Biochemist: The target is a bacterial hexapeptide-repeat transferase, or possibly one domain of it, and the binder is a 66-residue minibinder.

Target sequence: MKKSVLTGPDNYFSLYDHCYTDTDKPIIIQGAYKLNNNGHDEMIIGEGSWIGTHCAIIGDVHIGKHCVVAANSVVTKDIPDYCVVAGAPAKIIKKYDFETKEWIRNK

Starting binder: QNYRNVVDYKPNAVEVVARDKRDPSRVLSRIRFDGVAPSEASGKEEDGSVRLRIRGREMTVVPLVQ

What does the site look like?

Structural biologist: It is a set of strands and adjoining loops. Binder strand 3 pairs through its backbone with target Met43 and Ile45, while binder strand 6 pairs with target Asn11 and Phe13. All structures and binding effects here are computed rather than measured.

Biochemist: How does the mutant L28W/S29Y fare?

Structural biologist: It ranks far worse, so the starting design remains the parent sequence. In strand 3, binder Leu28 has a backbone hydrogen bond with target Tyr16, and binder Ser29 grazes target Leu15 and Tyr16. The mutant cannot be placed reliably on the target. Two large rings may be hard to accommodate, but this pair does not separate their effects.

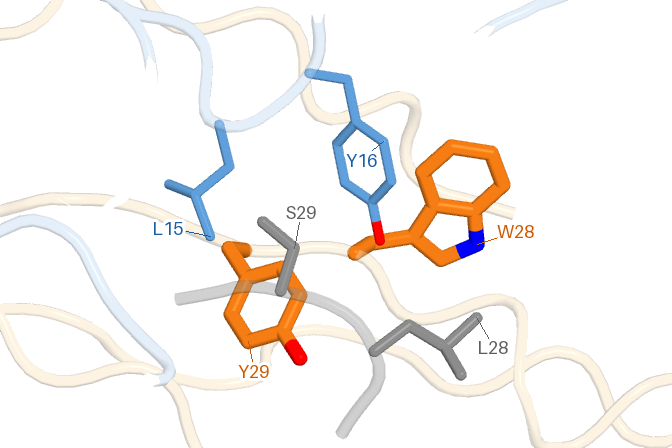
L28W/S29Y overlaid on the parent's pose, with old side chains gray, new ones orange, and target Leu15 and Tyr16 blue. Throughout, dashed lines are the polar contacts of just the one model drawn; a bond that most other predictions lack is treated as absent in the text.

Biochemist: What about I31L, in the same strand?

Structural biologist: Predicted binding is weaker, and Ile31 stays. It lies against target Phe13, Leu15 and Met43, whereas leucine loses Leu15. The binder also shifts, costing its Thr60 and Val62 hydrogen bonds to target Phe13 and Ser14, and its Val65 the contact with target Tyr16. The two side chains are equal in size, so where they branch probably matters.

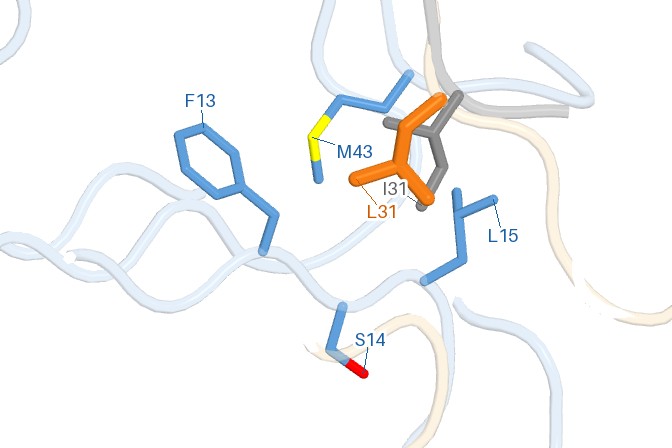
I31L with target Phe13, Ser14, Leu15 and Met43.

Biochemist: What does L64M do?

Structural biologist: It is predicted to be advantageous and enters the parent sequence. Both side chains at this loop position rest on target Tyr16. Elsewhere, binder Val62 gains contact with target Ser14 and backbone pairing with Leu15, and binder Arg57 reaches target Gly8. Binder Leu28 loses its hydrogen bond to target Tyr16, and binder Arg30 its contact with target Glu42. Flexible methionine may fit the ring in a way that lets strand 6 pair further.

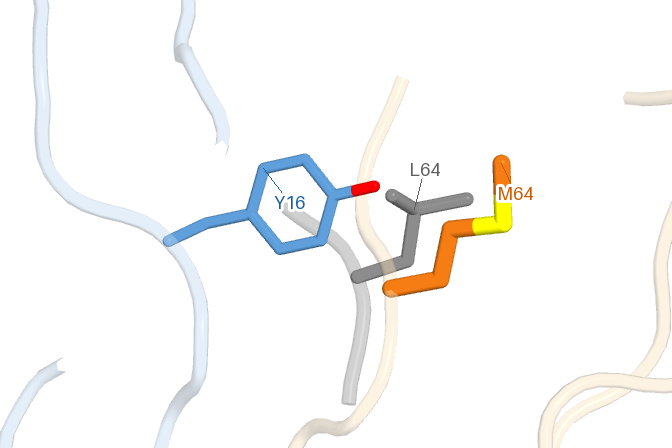
L64M beside target Tyr16.

Biochemist: And R57A, in strand 6?

Structural biologist: Predicted binding is stronger, so it is carried forward. Binder Arg57 lies along target Thr7, Gly8 and Pro9, and alanine still meets the first two. No contact is gained to explain the result. Perhaps a methyl group suits this uncharged loop without the cost of confining a long, charged side chain.

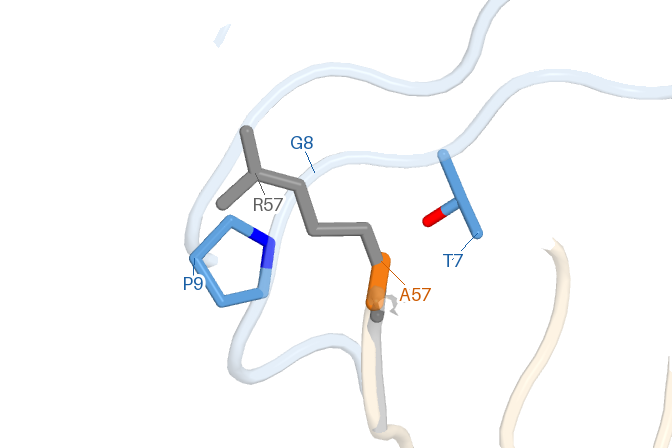
R57A with target Thr7, Gly8 and Pro9.

Biochemist: How does T60I compare?

Structural biologist: It ranks about the same, and the parent sequence keeps Thr60. Either residue touches target Tyr12 and pairs with the backbone of Asn11 and Phe13. Both are beta-branched and suit a strand, which may matter more here than the hydroxyl.

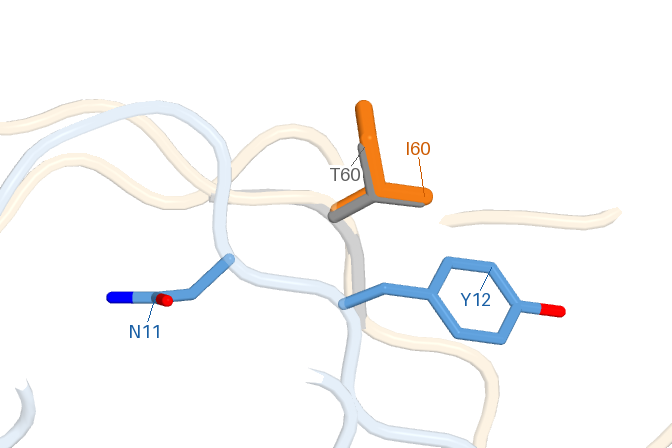
T60I with target Asn11 and Tyr12.

Biochemist: What happens with P63V?

Structural biologist: That mutant ranks worse and is set aside. Binder Pro63, in the loop after strand 6, only brushes target Leu15 and Tyr16. Valine brushes Leu15 alone, while binder Arg30 regains target Glu42. These small differences explain little, though proline's rigidity might help position its neighbours.

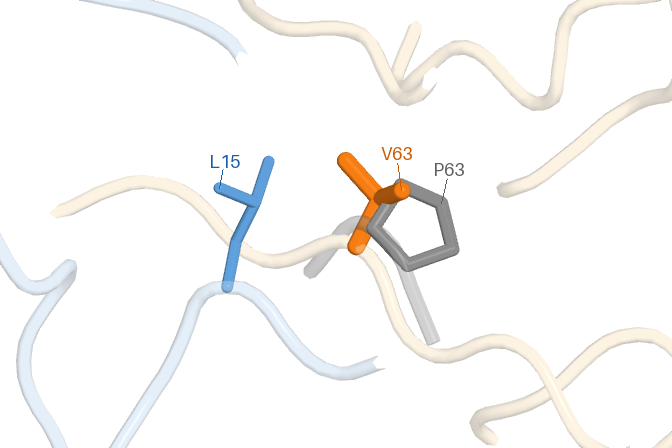
P63V near target Leu15.

Biochemist: What about an aromatic ring in strand 6, with M59F?

Structural biologist: It is predicted to be tolerated, with no clear gain, so Met59 stays. Both residues contact target Thr7, Asn11 and Phe13, although binder Ala57 loses Thr7 in the mutant. There seems to be room for either hydrophobic shape.

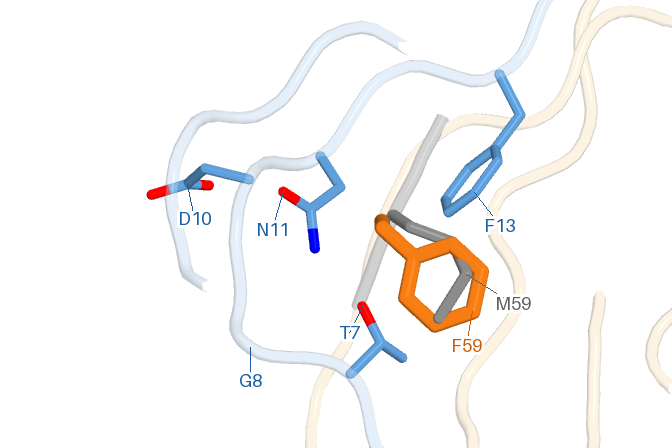
M59F among target Thr7, Gly8, Asp10, Asn11 and Phe13.

Biochemist: And V36A?

Structural biologist: Predicted binding is essentially unchanged, and the edit is not kept. Binder Val36 sits in a loop, in light contact with target Ser4 and Val5. Alanine just reaches Ser4, and binder Asn12 picks up target Lys2. Valine's extra methyl groups appear to contribute little.

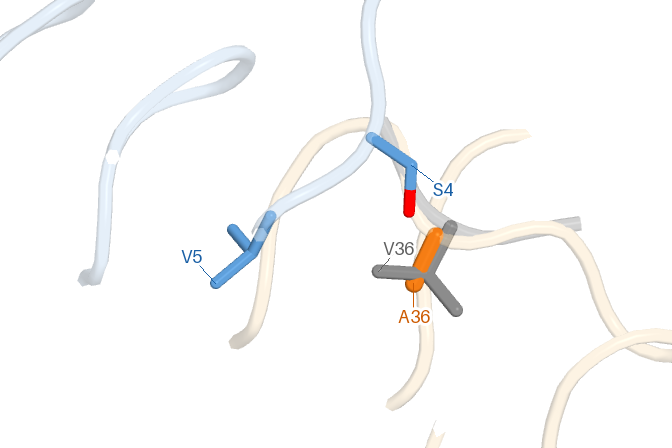
V36A near target Ser4 and Val5.

Biochemist: How does P63L do?

Structural biologist: It is predicted to be damaging, so proline remains. Leucine skims target Leu15 and Tyr16 much as proline does, and binder Ser29 even gains a hydrogen bond to Tyr16. The contacts do not account for the loss. With valine and leucine both ranking worse, proline's restraint on the backbone is a plausible explanation.

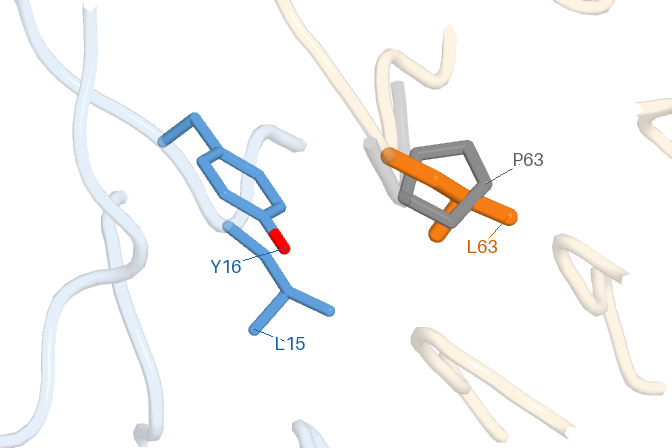
P63L near target Leu15 and Tyr16.

Biochemist: What comes of R32L/A37K?

Structural biologist: The mutant ranks better, and both edits join the parent sequence. Like the arginine, binder Leu32 pairs with the backbone of target Met43 and Ile45 and lies against Ile44, a nonpolar neighbour that may prefer leucine. At binder loop position 37, alanine grazes target Lys2, and lysine grazes Met1 as well. Binder Asp34 gains a salt bridge with target Lys2, binder Arg30 returns to target Glu42, and binder Gly35 loses its hydrogen bond to target Ser4. Neither edit can take the credit alone.

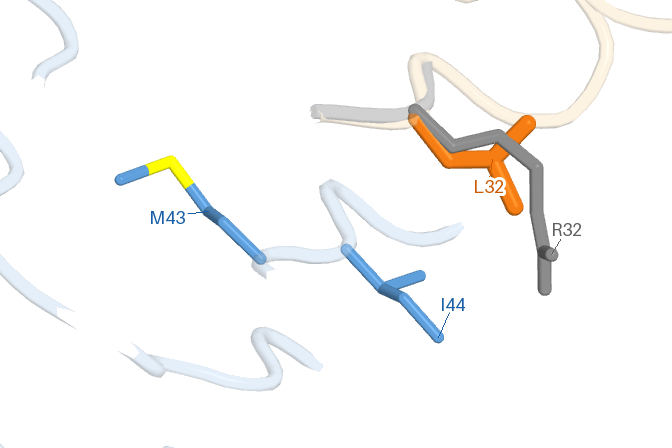
R32L with target Met43 and Ile44.

Biochemist: What comes of G35M/E40I?

Structural biologist: Predicted binding is far weaker, and both are discarded. In the parent sequence, these loop residues face the target's N-terminal stretch: binder Gly35 lightly touches target Lys2, Lys3 and Ser4, plus Glu47, and binder Glu40 hydrogen-bonds to Ser4. The mutant has no dependable bound arrangement. Methionine could crowd or strain the loop, and isoleucine's side chain cannot make that hydrogen bond, so either or both may be responsible.

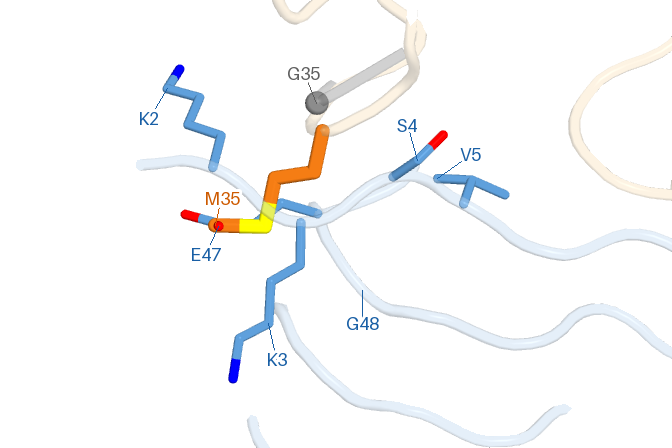
G35M overlaid on the parent's pose, with target Lys2 through Val5, Glu47 and Gly48.

Biochemist: Back in strand 3, what about L32F?

Structural biologist: It ranks worse, leaving Leu32 in place. Phenylalanine keeps the backbone pairing with target Met43 and Ile45 and the contact with Ile44, but binder Arg30 loses target Glu42. The larger, stiffer ring may fit less comfortably on this face of the strand.

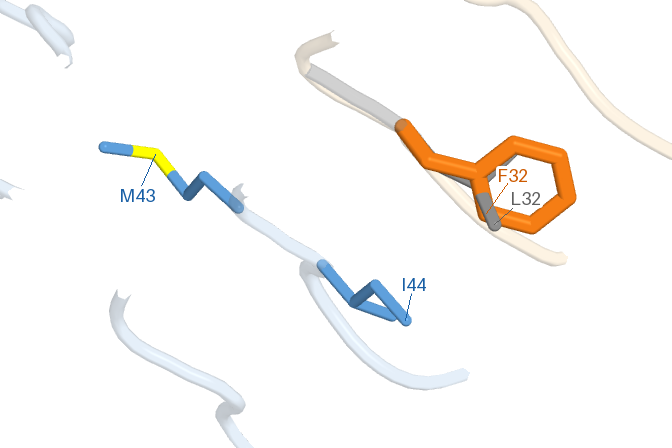
L32F with target Met43 and Ile44.

Biochemist: And L32P?

Structural biologist: That is predicted to be severely damaging and is dropped. Leucine's pairing with target Met43 and Ile45 gives way to a complex too uncertain to interpret. Proline has no amide hydrogen to donate and distorts strands, so it probably breaks the pairing that arginine, leucine and phenylalanine all support.

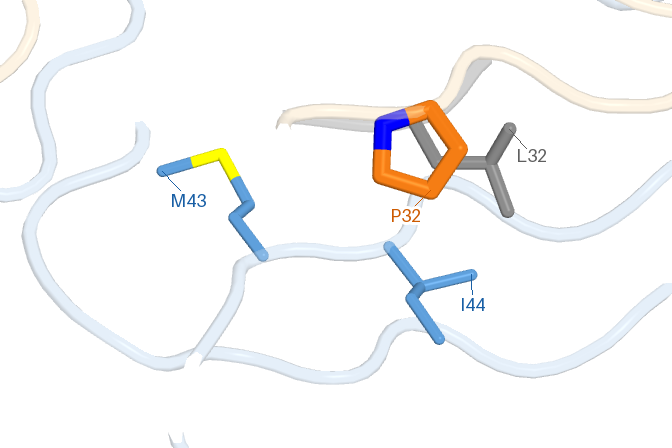
L32P overlaid on the parent's pose, with target Met43 and Ile44.

Biochemist: F33Y adds a hydroxyl. What is its effect?

Structural biologist: Predicted binding is much weaker, so Phe33 is retained. Its ring extends from strand 3 onto target Phe13 and Ile45, while the tyrosine mutant finds no convincing placement. The likely difficulty is burying a polar group against nonpolar side chains without a hydrogen-bond partner.

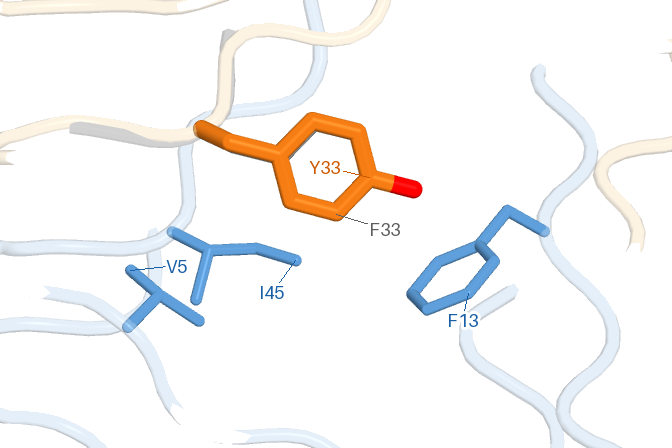
F33Y with target Val5, Phe13 and Ile45.

Biochemist: Where does L28Y rank?

Structural biologist: Far worse, and the parent sequence is unchanged. Binder Leu28 now has only a glancing contact with target Lys34, and the tyrosine mutant makes a backbone hydrogen bond there. That does not explain so large a drop. Both mutants with an aromatic residue at 28 rank far worse, so a ring might disturb the binder's own structure.

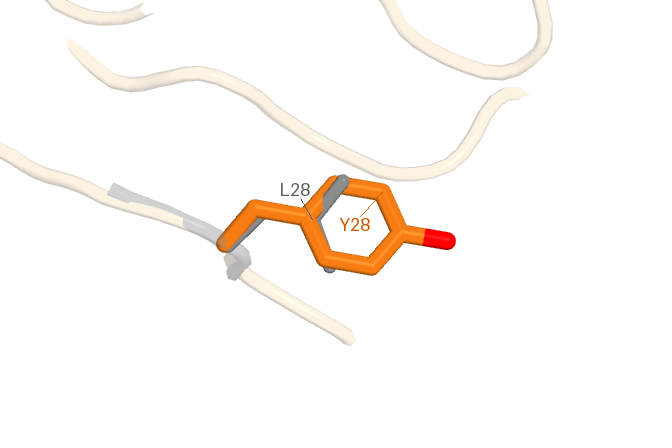
Close-up of the binder edit L28Y.

Biochemist: What does R55A do?

Structural biologist: It is predicted to be damaging, and Arg55 stays. This binder loop residue hydrogen-bonds to target Ser4, whereas alanine makes no consistent contact. Unlike the arginine at 57, this one has a specific polar partner, which probably makes it worth keeping.

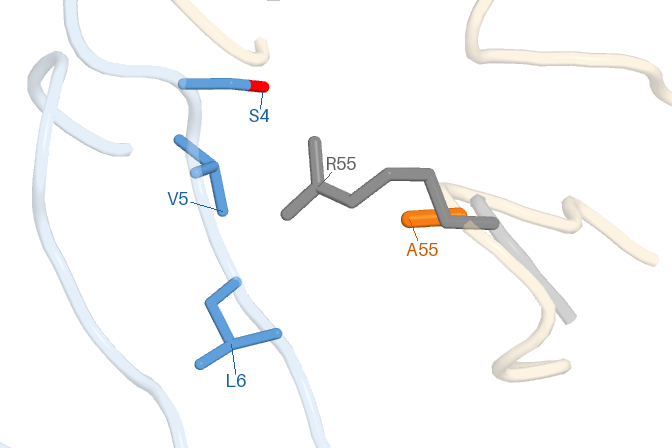
R55A with target Ser4, Val5 and Leu6.

Biochemist: How about V62M?

Structural biologist: Predicted binding is weaker, so valine is kept. Both residues pair with the backbone of target Phe13 and Leu15 and touch Tyr12, but methionine trades packing against Ser14 for a backbone hydrogen bond. Binder Leu28 and Gly35 gain hydrogen bonds to target Lys34 and Ser4, while binder Arg30 loses target Glu42. Valine's compact shape and preference for strands may outweigh those additions.

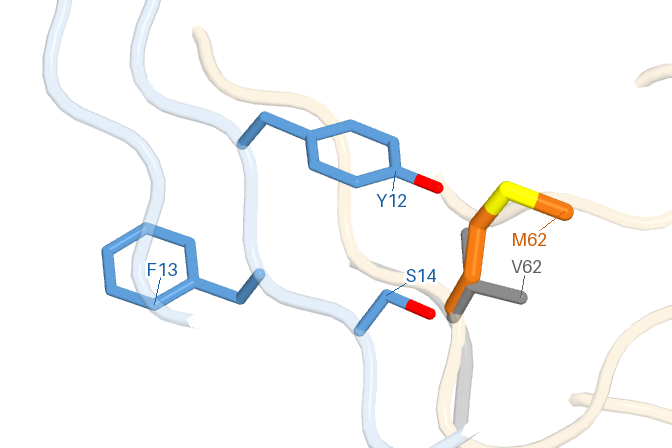
V62M with target Tyr12, Phe13 and Ser14.

Biochemist: And I31T?

Structural biologist: It ranks far worse and is not adopted. Binder Ile31 nestles among target Phe13, Leu15 and Met43, but with threonine no trustworthy complex emerges. Threonine keeps the branching while being smaller and polar. Taken with I31L, this suggests that the patch needs both isoleucine's shape and its hydrophobicity.

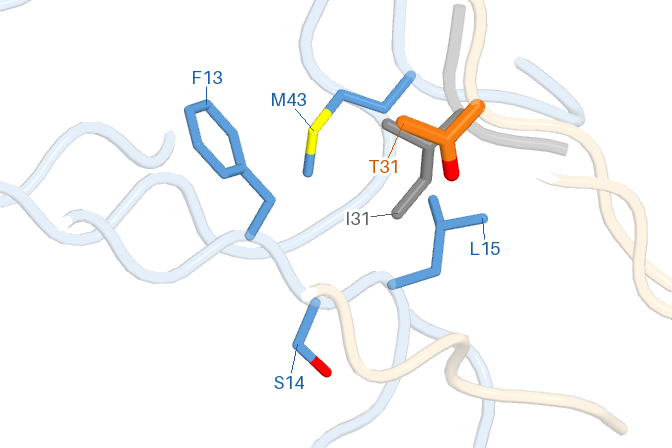
I31T overlaid on the parent's pose, with target Phe13, Ser14, Leu15 and Met43.

Biochemist: Which design is best overall?

Structural biologist: The one carrying R32L/A37K/R57A/L64M. It ranks far better than the start, and its interface is predicted with confidence.

Final binder: QNYRNVVDYKPNAVEVVARDKRDPSRVLSRILFDGVKPSEASGKEEDGSVRLRIRGAEMTVVPMVQ

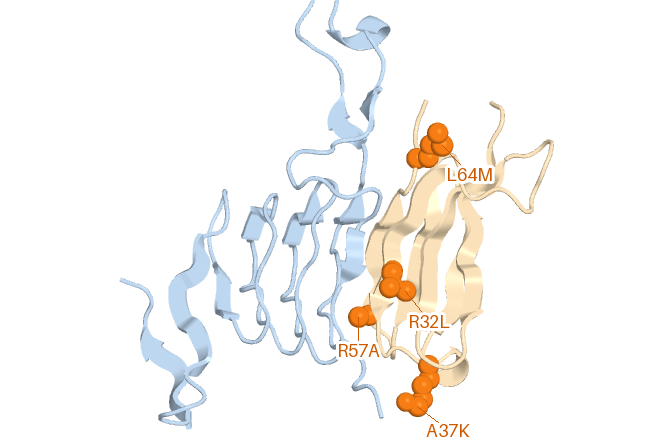
The whole final complex, with the target pale blue, the binder pale orange, and side chains that differ from the start as orange spheres.

Biochemist: So what does this target want from a binder?

Structural biologist: The predictions favor two strands that pair with its backbone: binder residues 30 to 34 along target Met43 to Ile45, and binder residues 58 to 62 along target Asp10 to Leu15. Binder Ile31, Phe33, Met59 and Val61 form a hydrophobic cluster around target Phe13. Isoleucine at 31 and phenylalanine at 33 look exacting, and compact valine is preferred at 62, while 59 also accepts phenylalanine and 60 isoleucine.

Around that core, they favor a small residue at binder position 57, methionine at 64 against target Tyr16, proline at 63, and Arg55 reaching target Ser4. Leucine at 32 is favored in combination with Lys37, with binder Asp34 bridging to target Lys2. In the binder, they argue against polar groups at 31 or 33, proline or phenylalanine at 32, aromatic residues at 28, and replacing Gly35 and Glu40 together with hydrophobic residues.